Interviewer: A phenylalanine on a loop marks this site on a Knr4/Smi1-like domain-containing protein from Pseudomonas.

The target is: MDFEIFERLIDDARQRQPIWFELETDQPPNASQIQHAQQQLNCLLPDDYLRFISRHGGGFFALGTVYSLDPDSSLNLVQLNQQYAALRGQHVLFSDNGCGDLYGFAIRDGRCLPRVSIYRHDDERWSSFAPADFLQFLLAHCVNYQERT

The starting 68-residue minibinder is: MKKMTDEEIIEELLKIIEVLIEKNEYQFKNSESSKGPSEKTKKKQKENFKFMVDYSLKKLEKRVKKSQ

Modelled complex:
């Protein structure tokens, strides 16, 4: 998905439901913090994730949660991936649904695939998710975006 | 640097309560199967709600302390 189209859809959601965006978010990372996080993960993070958290900070995002690179946050991505090391397998965890399921980027050759996967706690396994596009996932996960045809 | 008033702190607490309730309902609704949620799912939701409250209150507390 195009990032500028994503940003316009977020602005539309903010106009309709401003209270969803009233809670404090995490601090956006600088370039050094991004590099440090990727070194600790031994993995490159997806470009759309990095654009998102550099623009929006992470932590809470409207009705959803997106793990951040803010070192002072209890929703810090590196910290949570260390805490849930037994569950993540070959994934970088980046979000959850608040009900026991985890969302992650599968890792291949030292880099995250730009596709959303889900760990379902009832099945205790990873599977593919739809929408797999990260920005489309955020629209559905965070702002109740419904694609109408 | 302006000190946060008691009224401003109360307003922030009310925003936290309102948003977290809606967030919790939205996440639960999207996680439901046609057979309804398991007891494990309900337990995870309760634990996550407590986490979200703690996360939000810690951020507000830091803001209040910096304004003092």
């Amino acid at each position: 998905m195009d990032f500028e189209i994503f940003e316009r859809l977020i602005d539309d959601a903010r106009q309709r439901q401003p209270i969803w965006f009233e809670l404090e978010t995490d601090q956006p990372p600088n370039a050094s913090q991004i590099q440090h996080a990727q070194q600790q993960l031994n993995c490159l993070l997806p470009d759309d994730y990095l654009r998102f958290i550099s623009r929006h900070g992470g932590g809470f995002f409207a009705l959803g949660t997106v793990y951040s690179l803010d070192p002072d946050s209890s929703l810090n991505l590196v910290q949570l991936n260390q805490q849930y090391a037994a569950l993540r397998g070959q994934h970088v965890l980046f979000s959850d649904n608040g009900c026991g399921d985890l969302y992650g980027f599968a890792i291949r050759d030292g880099r995250c695939l730009p596709r959303v996967s889900i760990y379902r706690h009832d099945d205790e396994r990873w599977s593919s998710f739809a929408p797999a596009d990260f920005l489309q996932f955020l629209l559905a996960h965070c702002v109740n975006y419904q694609e109408r045809t | 640097m302006k000190k946060m008033t008691d009224e401003e702190i109360i307003e922030e607490l009310l925003k936290i309560i309102e948003v977290l309730i809606e967030k919790n309902e939205y996440q639960f609704k999207n996680s439901e199967s046609s057979k309804g949620p398991s007891e494990k799912t309900k337990k995870k939701q309760k634990e996550n709600f407590k986490f979200m409250v703690d996360y939000s209150l810690k951020k507000l507390e830091k803001r209040v302390k910096k304004s003092q």

How do they meet?

Designer: Two binder helices lie against a surface made mostly of loops, and both touch that phenylalanine, target F60. None of these binders has been made or assayed; structures and outcomes alike are computed.

Interviewer: Each trial starts from the best design so far, the parent. Can a variant with E22Q and S38A out-bind the starting design?

Designer: No, it is predicted to tie. On the binder's first helix, Q22 keeps the glutamate's hydrogen bond to target W20 but stops resting against W20 and L63. In the binder's loop, A38 gives up a faint contact with target H121 and D122, while binder E32 and S33 find new contacts. The parent stays.

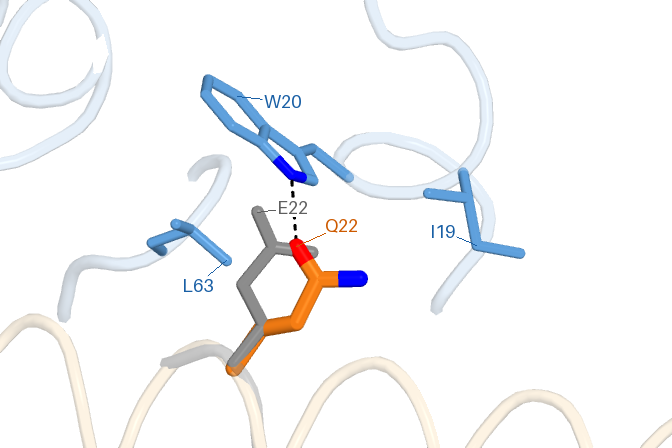
E22Q beside target I19, W20 and L63, with the old side chain gray, the new one orange and target residues blue. Only one of the repeated predictions is pictured each time, with dashes for its possible hydrogen bonds; the text counts only contacts that most of the models share.

Interviewer: How would you rate L20R with Y26N: helps, hurts or neutral?

Designer: It hurts predicted binding and is dropped. Binder R20 still touches target F60, adding L63 and a hydrogen bond to the A62 backbone. But binder Y26 lies against target L63, H141 and N144 and bonds to the A140 and N144 backbones, whereas asparagine only bonds to target Y145. The whole pose shifts. Losing the ring or putting a charge in a hydrophobic spot could each be responsible.

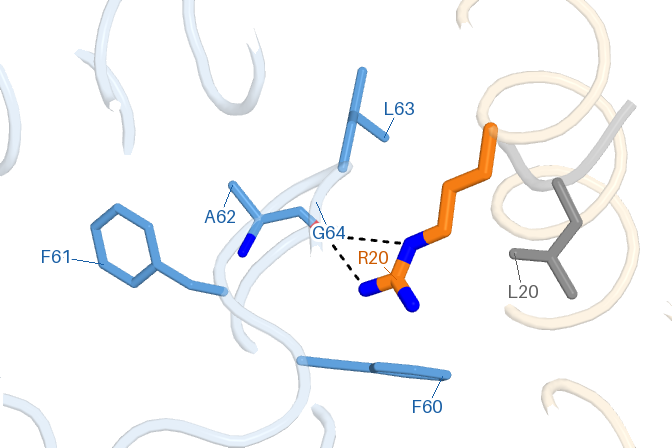
L20R near target F60, A62 and L63, with the old binder laid onto the new pose.

Interviewer: Do E22M and M52Y strengthen the binder's hold?

Designer: No, modelled binding stays roughly where it was, so neither is kept. Binder M22 trades target W20 and L63 for I19. On the second helix, Y52 keeps the methionine's contact with target F60, reaches G98 and hydrogen-bonds to D96. These extra contacts bring no net gain.

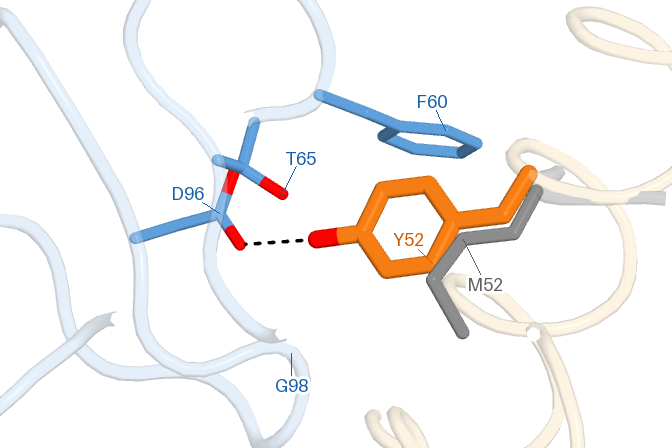
M52Y among target F60, T65, D96 and G98.

Interviewer: Do S31E and K44R impair binding?

Designer: No, predicted binding is left intact, and the parent stands. Binder E31 touches target C99 as the serine does, but brings a negative charge near D101 and D122. Binder R44 keeps the lysine's contacts with target C99 and G100 and adds a hydrogen bond to H121. A repulsion and a gain may cancel, or both may matter little.

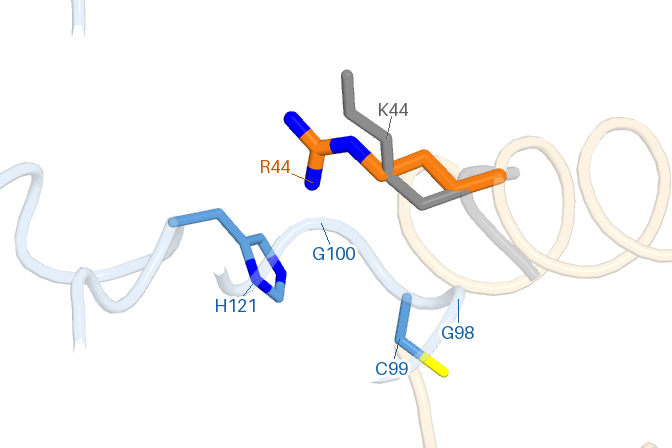
K44R beside target C99, G100 and H121.

Interviewer: Were the binder to carry K23R and K44F, how would it fare?

Designer: Likely better, by the prediction, and this becomes the parent. On the first helix, R23 retains the lysine's contacts with target F60 and L63 and its hydrogen bonds to T65 and the G64 backbone, then adds one to the A62 backbone. Arginine's broad tip can donate to several oxygens at once, which plausibly suits this loop. Binder Q27 also gains a bond to the target L63 backbone. Meanwhile, binder F44 covers target H121 as well as C99 and G100, so either change could contribute.

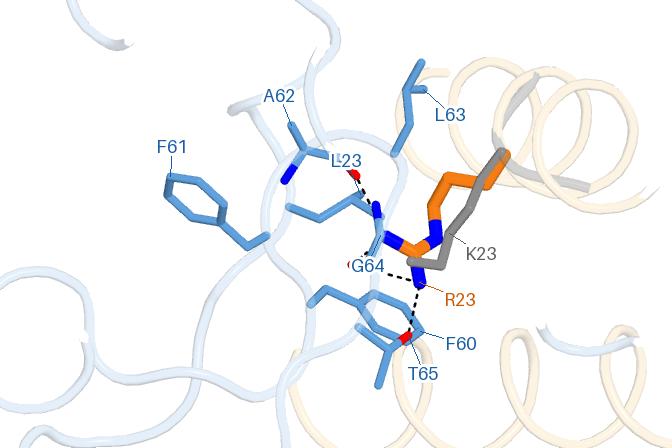
K23R against target F60, A62, L63, G64 and T65.

Interviewer: Do L20F and R23L reduce affinity?

Designer: Yes, computed affinity drops sharply, and both are discarded. Binder F20 keeps target F60 and adds target L23. The leucine at binder position 23 still meets target F60 and L63, but cannot make the hydrogen bonds to A62, G64 and T65. Their loss is a plausible cause, though the bulkier F20 may share the blame.

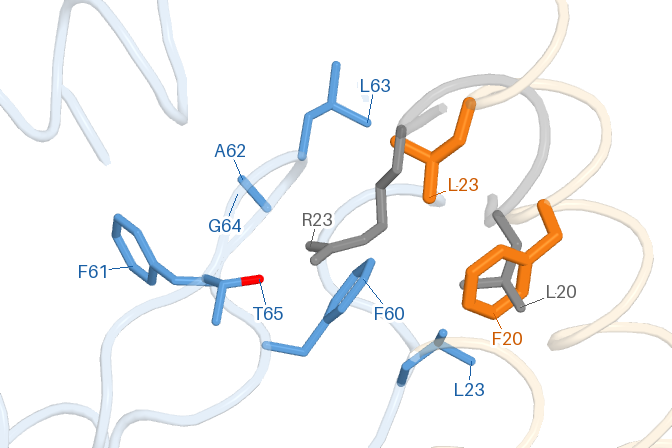
R23L and L20F with target L23, F60, A62, G64 and T65.

Interviewer: Can a variant with S31K and M52E out-bind the parent?

Designer: Yes, it is predicted to, and both changes carry forward. Where the serine touches only target C99, binder K31 also forms salt bridges with target D101 and D122. Binder E52 lies against target F60, as the methionine does. Matching the acidic patch seems the likelier explanation, but the lysine is not tried alone.

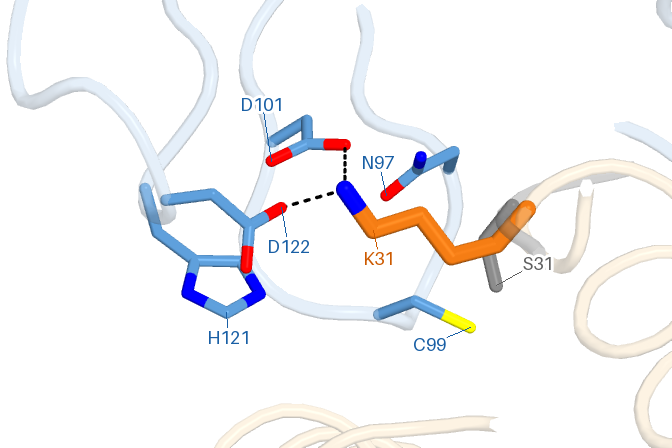
S31K near target C99, D101 and D122.

Interviewer: Are E18D and R23I helpful, harmful or neutral?

Designer: Very harmful to predicted binding, so the parent stays. The shorter binder D18 loses its contact with target I19. Binder I23 retains only target L63, giving up F60 and all the arginine's hydrogen bonds. Again a nonpolar side chain seems ill suited to the loop's oxygens, although D18 may add to the loss.

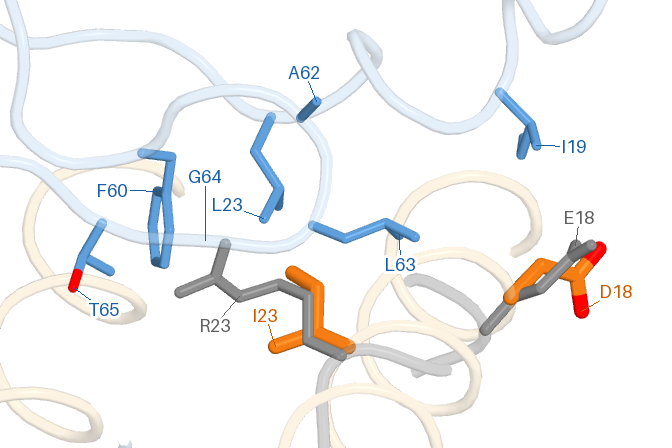
R23I and E18D with target I19, F60, L63 and T65.

Interviewer: Do Q27N and Q45N tighten the hold?

Designer: No, modelled binding hardly moves, and neither is adopted. Binder N27 loses the glutamine's bond to the target L63 backbone but keeps N97 and adds G98. On the second helix, N45 settles against target C99, which Q45 only grazes. The shorter amides appear to exchange contacts of similar worth.

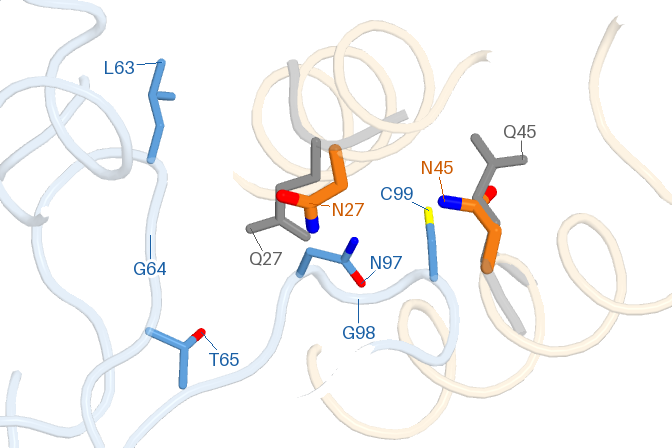
Q27N and Q45N beside target L63, N97, G98 and C99.

Interviewer: Does pairing Q45N with E22I impair binding?

Designer: No, binding is expected to be unchanged, and the parent remains. Binder N45 again meets target C99. Binder I22 leaves target W20 and L63 for I19, as methionine does there. That suggests the glutamate's hydrogen bond to W20 is dispensable.

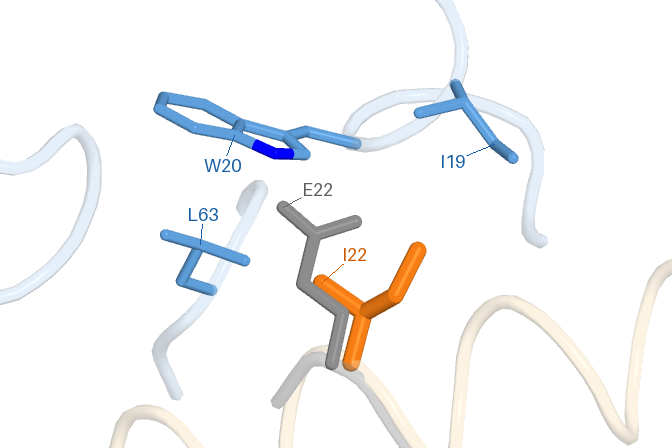
E22I near target I19, W20 and L63.

Interviewer: How would the binder fare with Q27N and N30L?

Designer: Likely on par with the parent in predicted binding, so nothing carries forward. This time binder N27 keeps the backbone bond to target L63 and loses N97. Binder L30 reaches target H141, where the asparagine has no stable partner, but the added contact brings no evident benefit.

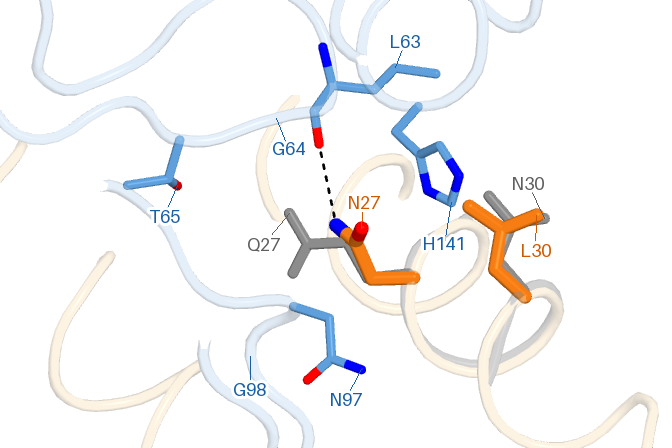
Q27N and N30L with target L63, N97 and H141.

Interviewer: Do E22G and F44S lower affinity?

Designer: No, computed affinity seems steady, and the parent stays. Binder G22 loses the hydrogen bond and only brushes target W20 and L63. Binder S44 keeps target C99 but not G100 or H121. New polar contacts may compensate: binder S38 bonds to target D122, and binder K40 to target H121 and E124.

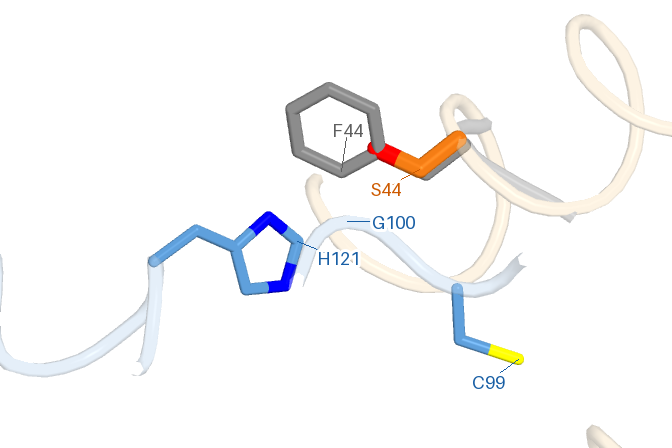
F44S beside target C99, G100 and H121.

Interviewer: Can K40R with F44E out-bind the parent?

Designer: No, the prediction is a tie, and neither is kept. Binder R40 rests on target H121 just as the lysine does. Binder E44 holds target C99 and G100 but loses H121. With serine and glutamate both tolerated, the ring at 44 looks optional, which hints that R23 matters more in the earlier gain.

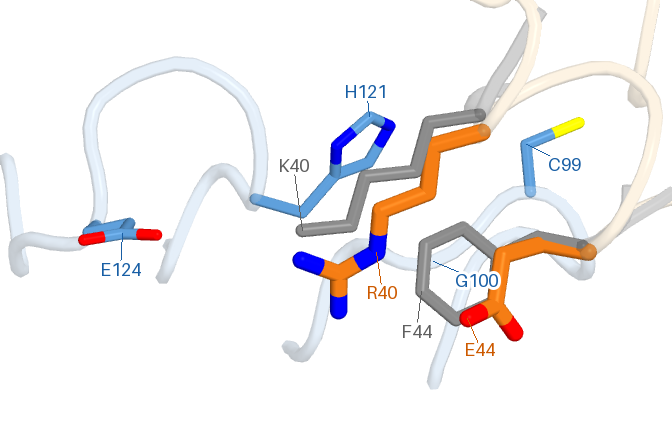
F44E and K40R near target C99, G100, H121 and E124.

Interviewer: What is your rating for K15R with R23Q: helps, hurts or neutral?

Designer: It hurts badly in the prediction and is rejected. In the parent, binder K15 forms a salt bridge with target E22, and binder R23 bonds to target A62, G64 and T65. The variant cannot be placed reliably, so no new contacts explain the result. Glutamine may lack the reach or charge needed at 23, but R15 cannot be cleared.

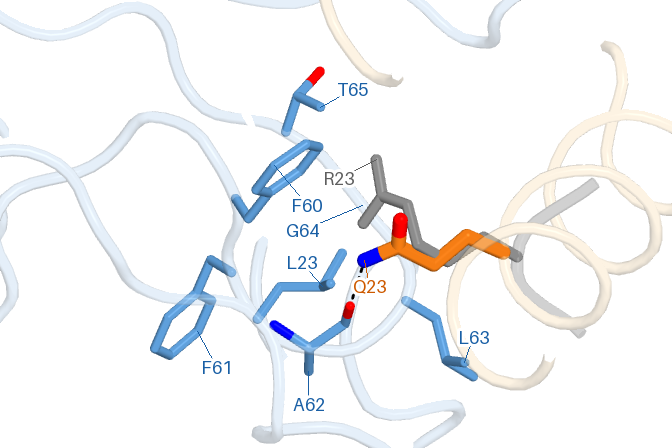
R23Q with target F60, A62, L63, G64 and T65.

Interviewer: Do L20N and S38D strengthen binding?

Designer: No, predicted binding gets much weaker, and the parent stands. This pose is also too uncertain to read. In the parent, binder L20 sits against target F60, and binder S38 skims target H121 and D122. Asparagine could spoil the hydrophobic contact, aspartate could repel D122, or both.

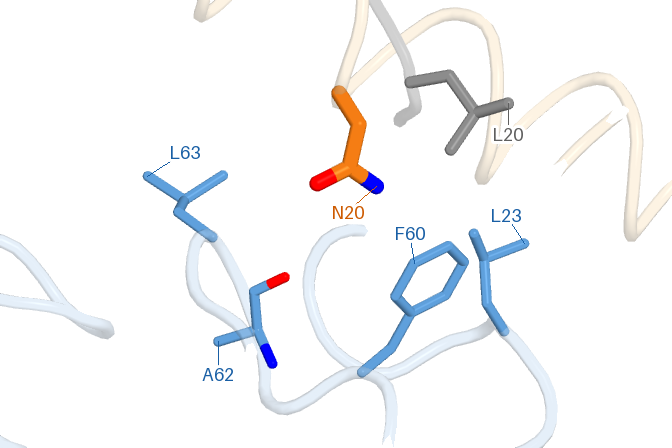
L20N near target L23, F60, A62 and L63, with the variant laid onto the parent's pose.

Interviewer: Do E18S and E22M impair binding?

Designer: No, modelled binding is preserved, with no gain to carry forward. Binder S18 nearly loses the glutamate's contact with target I19, while binder M22 moves from target W20 and L63 onto I19. The methionine may fill in, or neither glutamate may contribute much.

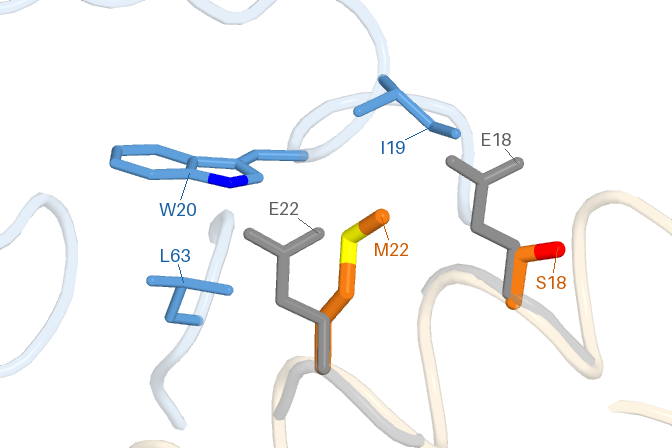
E22M and E18S beside target I19, W20 and L63.

Interviewer: Which design comes out best overall?

Designer: The one carrying K23R, S31K, K44F and M52E. It is predicted to bind better than the start, with a confidently modelled interface.

Its sequence is: MKKMTDEEIIEELLKIIEVLIERNEYQFKNKESSKGPSEKTKKFQKENFKFEVDYSLKKLEKRVKKSQ

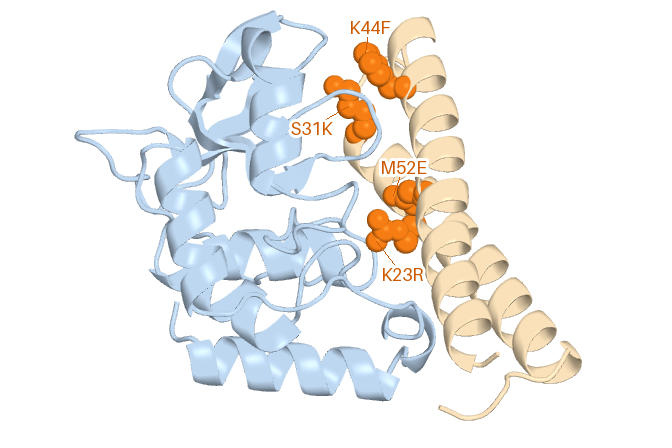
The final complex, with the target pale blue, the binder pale orange and side chains that differ from the start as orange spheres.

Interviewer: What does this target want from a binder?

Designer: The predictions favor a long, positively charged hydrogen-bond donor at binder position 23, preferably arginine, facing the target loop from F60 to T65. They also favor lysine at 31 beside target D101 and D122, leucine at 20 against target F60, and tyrosine at 26 across target L63, H141 and N144. Because the changes come in pairs, each preference is an inference. Binder F51, Y55 and K59 complete the modelled interface around target L75, F60 and D26, though no trial varies them.

Binder positions 22 and 44 accept very different side chains, and 27, 45 and 52 tolerate those tried. The predictions argue against leucine, isoleucine or glutamine at 23 and, less firmly, against replacing L20 with a polar or bulkier residue or giving up the ring of Y26.